# Antibody Fv design against a Limisphaerales DUF5666 domain-containing protein

Target, a DUF5666 domain-containing protein from Limisphaerales: MAATAIMLGATMVQGAAAPSQNTVPPPAAKTSKRNPPFVGVVQKVDITKGTLTLNGKDGGRVFYVTSESRITKNGQPAKLTDAKVGEEAAGTFKDEDGKRYAVTLRLGPKPEPNPATK

Starting Fv, numbered sequentially along each chain: VH: QVQLVQSGAEVKKPGSSVKVSCKASGGTFSSYAFSWVRQAPGQGLEWMGGIIPIFGKTNYAQKFQGRVTITADESTSTAYMELSSLRSEDTAVYYCARHLEYYYDDGAYWYDGLDIWGQGTTVTVSS VL: QSALTQPASVSASPGQSITISCTGTSSDIDIIDFDSWYQQHPGKAPKLLIFDVDDRASGVSHRFSGSKSGNTASLTISGLQAEDEADYYCASTDIDLELVFGTGTKVTVL

All structures and outcomes here are computational predictions of the interface, not measurements.

## CDR-H3 and the VL loops

VH Y102F/A108V with VL I32V/T93E comes out behind the starting design in the prediction. The mutant makes small changes in hydrophobic character and adds an acid to CDR-L3. Neither Fv is placed reliably on the target, so contacts cannot explain the difference.

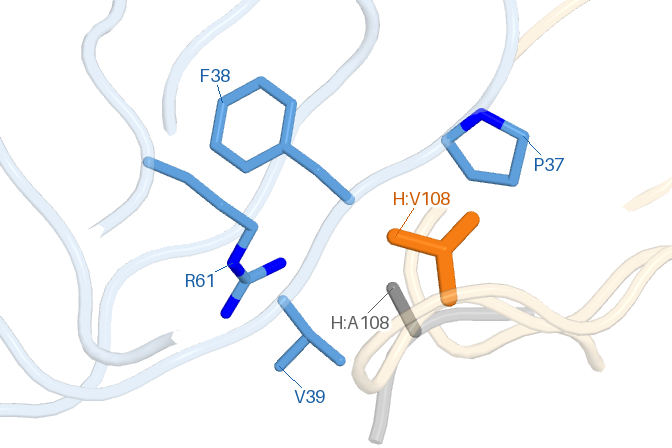
VH A108V near target P37, F38, V39 and R61, with the old side chain gray, the new one orange and target residues blue. The close-ups each come from a single predicted structure, whose polar contacts are dashed; the discussion ignores those that don't recur across predictions.

VH G107N/Y109S is a poorer predicted binder than the start. CDR-H3 gives up a flexible glycine and an aromatic ring, but the binding mode remains too uncertain to say whether either matters.

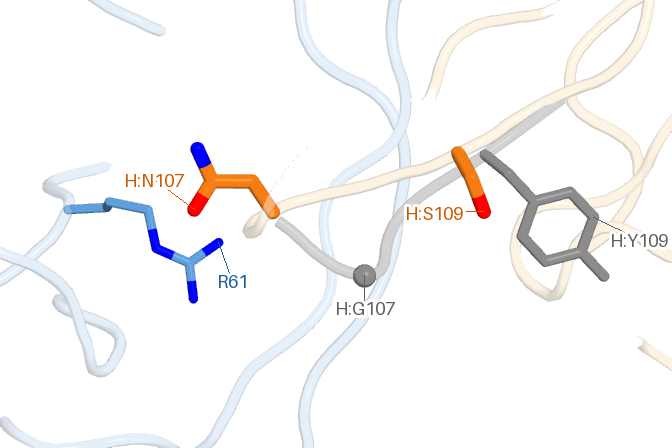
VH G107N/Y109S near target R61, with the old binder superimposed on the new pose.

VH Y103S/W110F with VL D30E/D96N also falls behind in the prediction. Two aromatic side chains shrink, one acid lengthens and another becomes neutral, again with no dependable pose to interpret.

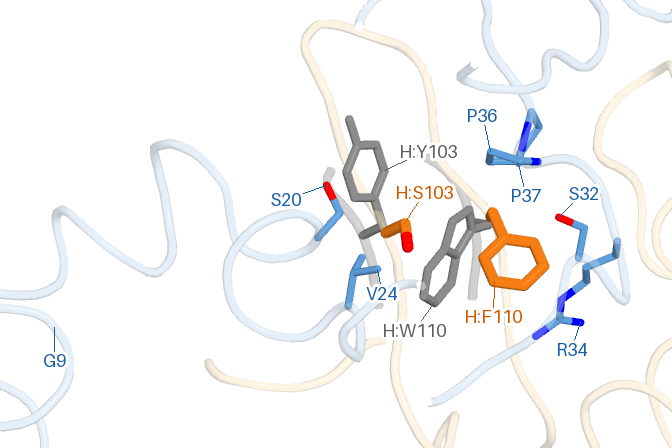
VH Y103S/W110F with nearby target residues, including S32, R34, P36 and P37.

VL D33Y alone gives a poorer predicted binder. It trades a CDR-L1 acid for an aromatic ring, and the placement stays unresolved. The starting design is still the running best.

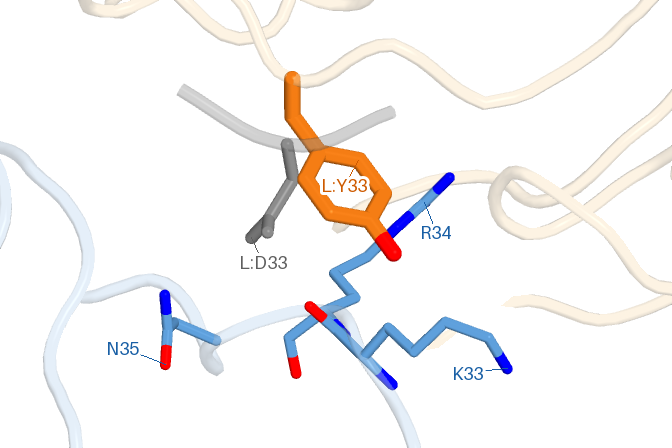
VL D33Y beside target K33, R34 and N35.

## Around target P37

VH D105N/A108V comes out ahead in the prediction and becomes the running best. The Fv now has a defined pose, in which VH V108 rests against target P37 and VH N105 grazes target P36 and F93. Valine offers the proline ring more hydrophobic surface than alanine does, and a neutral amide may suit these nonpolar neighbors better than a carboxylate. Neither substitution can be credited alone, and VH A108V is also part of the first, poorer mutant.

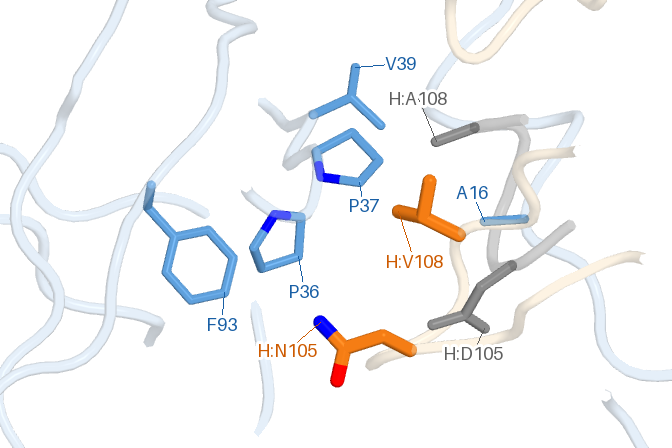
VH D105N/A108V near target P36, P37, V39 and F93, with the old binder superimposed on the new pose.

Adding VL I32V/T93R/L97Q makes a better predicted binder, and all three substitutions are kept. VL Q97 lies against target P37, whereas the leucine had no lasting contact. VL R93 hydrogen-bonds to the backbone of target N35, though it brings a positive charge close to target R34, which the threonine only skimmed. The smaller VL V32 loosens its contact with target T92 and brushes T104.

The pose also moves. VH N105 gains a hydrogen bond to the backbone of target P37, while VH Y102 loses its bonds to the backbone of target P25 and A28. The gain may belong to this whole rearrangement.

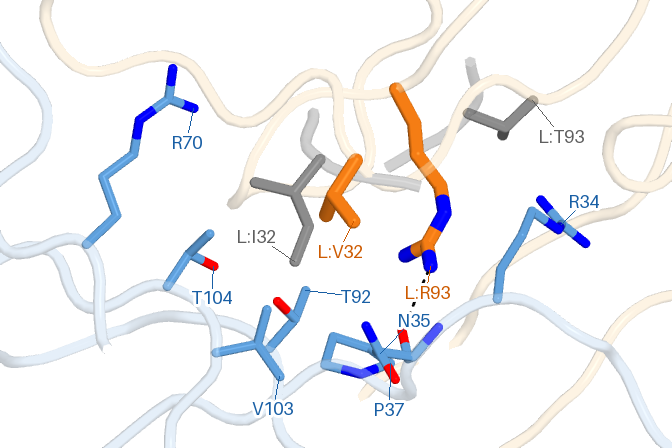
VL I32V/T93R with target residues including R34, N35, T92 and T104.

## The target's K30–R34 loop and the strands around T72

VH Y32H/V108T with VL D35E/D52N comes out far behind in the prediction and has no reliable pose. In the running best, VL D35 and VL D52 both form salt bridges with target R34, and VL D52 also hydrogen-bonds to target S32 and the K33 backbone. Asparagine removes one charge, and glutamate moves the other outward. Threonine also puts a hydroxyl where VH V108 meets target P37 and V39. Any of these could contribute, while VH Y32 has no regular contact to lose.

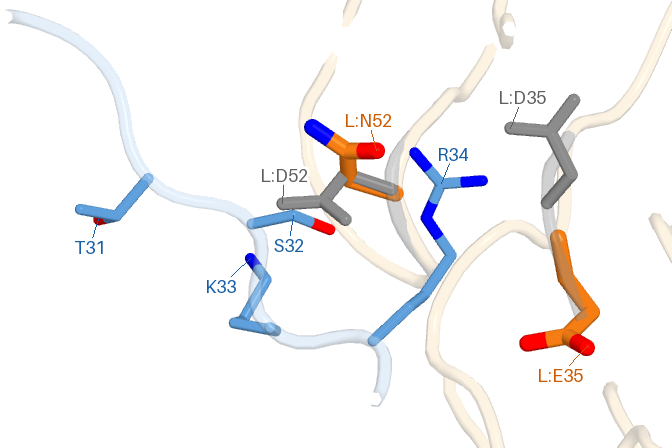
VL D35E/D52N by target T31, S32, K33 and R34, with the mutant overlaid on the earlier pose.

With VL D30E, the Fv moves ahead in the prediction, giving a new running best. The aspartate sat against target T104, whereas the glutamate hydrogen-bonds to target T72. Since the charge is unchanged, the extra reach is the likely benefit. The same substitution appears in an earlier, poorer mutant, but there it has three companions and a different background.

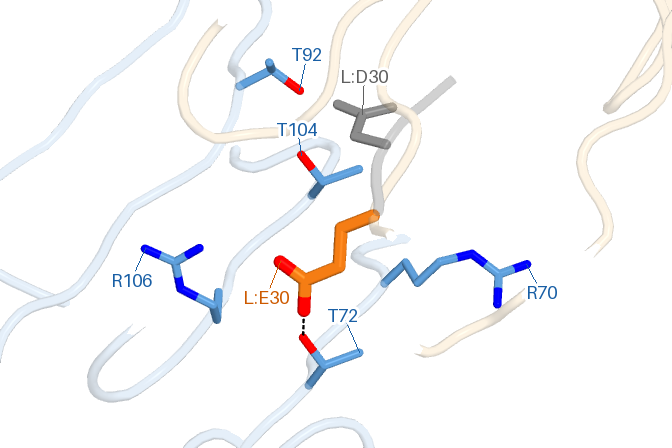
VL D30E among target R70, T72, T92, T104 and R106.

VH Y103R/D106G/D112L with VL D94R is a much poorer predicted binder, and its placement becomes uncertain. It removes the salt bridges from VH D112 to target R34 and from VL D94 to target K110. Also gone are the VH Y103 ring on target T31 and S32 and the light touch of VH D106 on target R61. Losing three acids while adding two arginines probably suits this basic surface badly.

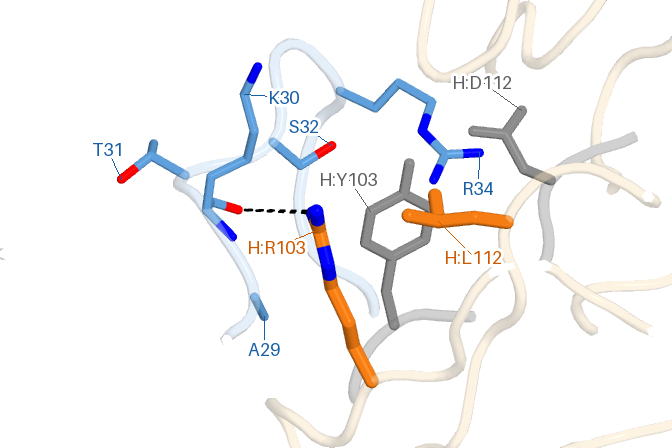
VH Y103R/D112L beside target A29, K30, T31, S32 and R34.

VH L100I/E101R/Y111F with VL D94T comes out ahead in the prediction and is carried forward. The contacts do not readily explain why. VH R101 lies against target K30 as the glutamate did, now with a like charge, and VL T94 gives up the salt bridge to target K110. VL D96 gains contact with that lysine, which may compensate. VH F111 keeps the hydrogen bond to target R34, made through its backbone and so needing no hydroxyl. VH position 100 has no consistent contact before or after.

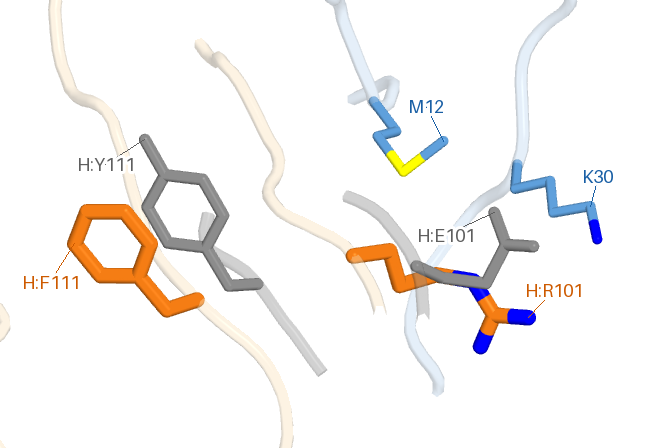
VH E101R/Y111F with target M12 and K30.

The single substitution VH D112T leaves the Fv far behind in the prediction. The salt bridge to target R34 dwindles to a glancing contact, and the pose shifts. VH W110 comes off target R34, VL D52 no longer packs against target S32, and VH N105 loses its bond to the target P37 backbone, although VL R93 gains packing with target R34. This suggests that the acid at VH 112 both pairs with the arginine and helps hold the surrounding interface in register.

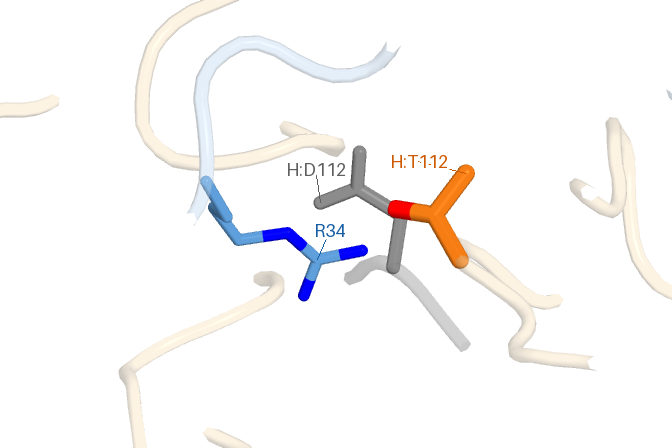
VH D112T next to target R34.

VH F55Y/I100L/R101G with VL R93L yields a far poorer predicted binder with no settled pose. Leucine cannot make the side-chain hydrogen bond from VL R93 to the target N35 backbone. Glycine removes the VH R101 side chain from target K30 and may loosen CDR-H3. VH F55 and VH I100 have no persistent target contacts, but the four effects cannot be separated.

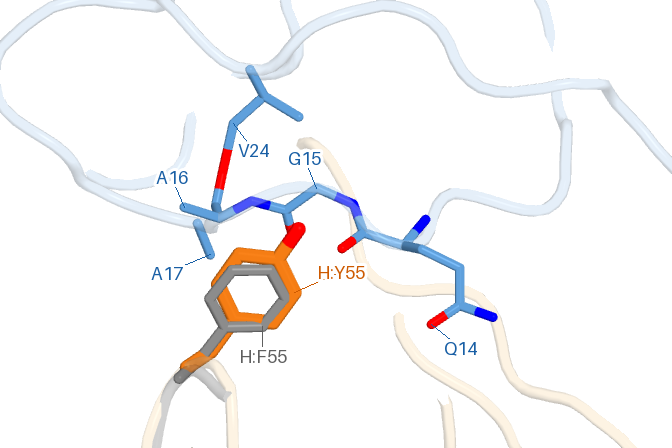
VH F55Y near target Q14, G15, A16, A17 and V24, with the mutant overlaid on the earlier pose.

VL V32E/D52T also falls far behind in the prediction and cannot be placed with confidence. Glutamate puts a charge where VL V32 fits against target T92 and T104, and threonine cannot replace the salt bridge from VL D52 to target R34. Both mutants that neutralize VL D52 fare very badly, which points to a need for this acid, though neither isolates it.

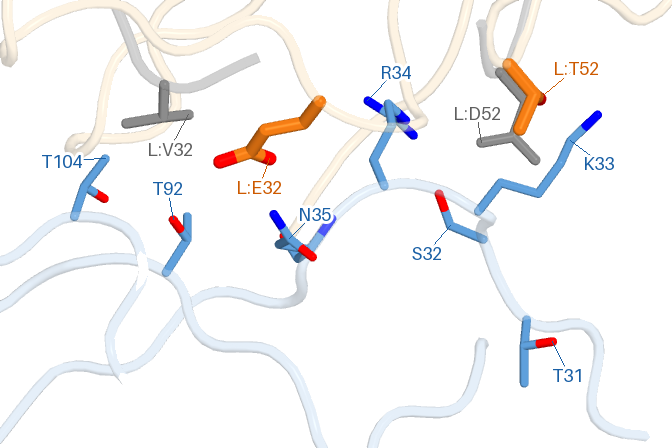
VL V32E/D52T near target S32, K33, R34, T92 and T104, with the mutant overlaid on the earlier pose.

## CDR-H3 along the target's proline-rich stretch

VH Y103R with VL D28S comes out about level in the prediction, so the running best stays. The tyrosine lay on target T31 and S32. The arginine keeps the S32 contact and hydrogen-bonds to the target K30 backbone, but sits near the like charge of target R34, so gains and costs may cancel. The pose shifts, bringing VH V108 onto target F38 and VL D54 onto target K33. VL position 28 makes no stable contact with either side chain.

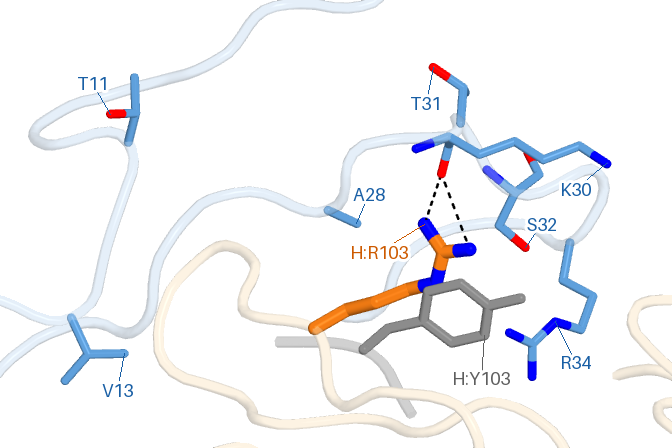
VH Y103R with target residues including K30, T31, S32 and R34.

VH Y102F makes no appreciable difference to the prediction and is not kept. Although the pose moves, neither ring engages the target consistently, so the hydroxyl appears dispensable in this background.

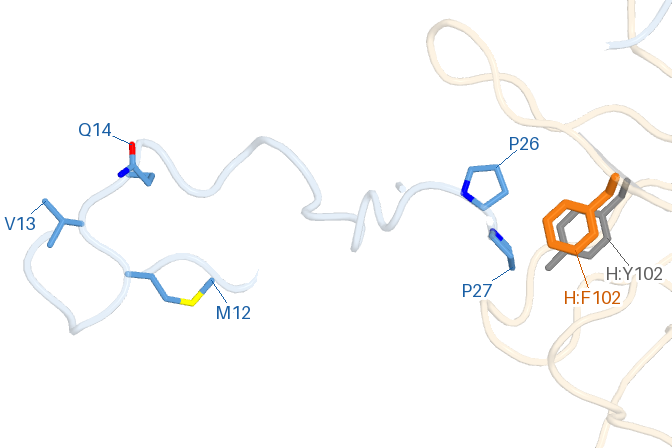
VH Y102F near target M12, V13, Q14, P26 and P27.

VH N105H with VL F34P is a better predicted binder and becomes the running best. VH H105 exchanges the asparagine's hydrogen bond to the target P37 backbone for packing against target P36 and F93, plausibly a good match for a flat imidazole ring. VL P34 drops the phenylalanine's faint contact with target R34 and may reshape CDR-L1. VL D33 and VL V53 also lose packing with target R34, as does VL V32 with target T104. The histidine offers the more visible explanation, but neither substitution is tested alone.

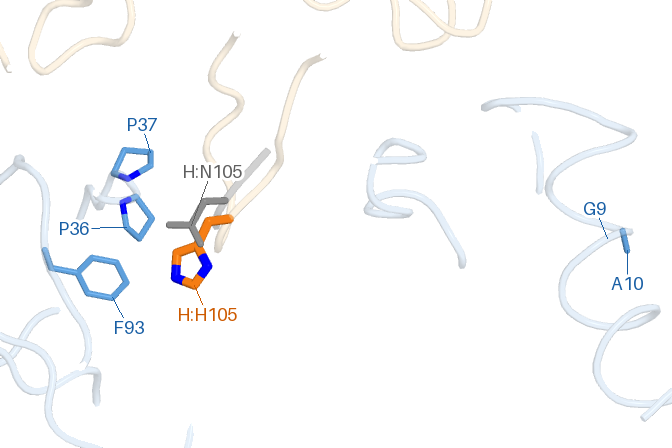
VH N105H with target G9, A10, P36, P37 and F93.

## The whole interface

The best design carries VH L100I/E101R/D105H/A108V/Y111F and VL D30E/I32V/F34P/T93R/D94T/L97Q. It comes out far ahead of the start in the prediction, with a confidently modelled interface.

Its sequences: VH: QVQLVQSGAEVKKPGSSVKVSCKASGGTFSSYAFSWVRQAPGQGLEWMGGIIPIFGKTNYAQKFQGRVTITADESTSTAYMELSSLRSEDTAVYYCARHIRYYYHDGVYWFDGLDIWGQGTTVTVSS VL: QSALTQPASVSASPGQSITISCTGTSSDIEIVDPDSWYQQHPGKAPKLLIFDVDDRASGVSHRFSGSKSGNTASLTISGLQAEDEADYYCASRTIDQELVFGTGTKVTVL

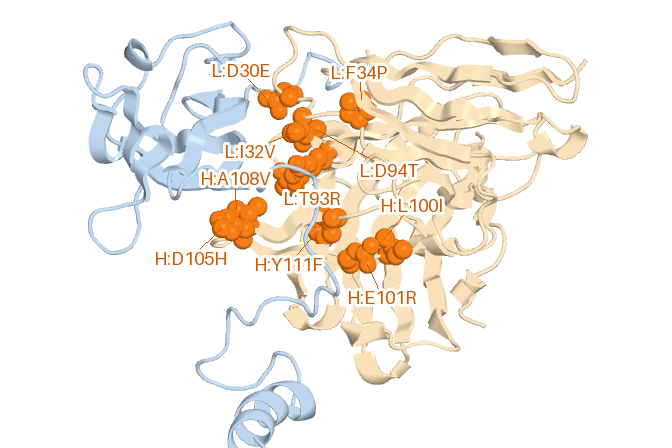
The whole final complex, with the target pale blue, the binder pale orange and side chains that differ from the start as orange spheres.

The predictions favor, above all, well-placed acids around the target's basic loop. VH D112, VL D35 and VL D52 pair with target R34, and the evidence is most direct for VH D112. In the final model, VL D52, D54 and D55 meet target K33, VL E30 and D96 meet target R106, VL D96 and E98 meet target K110, and VH D106 meets target R61. At VL 30, the longer glutamate is preferred when tested alone.

Beside these charges, the predictions favor rings and uncharged side chains. VH W110 lies along target S32 and R34–P37, VH H105 covers target P36 and F93, and VH V108 and VL Q97 rest on target P37. VL V32 and VL I95 supply aliphatic packing on the target's strands. VH 102 and VH 103 show some tolerance of substitution.

The predictions argue against neutralizing the acids around target R34. Less certainly, since these changes come only in combinations, they disfavor a polar residue at VH 108, a charge at VL 32, and losing the hydrogen bond from VL R93 to target N35. Net charge alone is a poor guide, because the arginines at VH 101 and VL 93 both arrive in better predicted binders that keep the acids around target R34.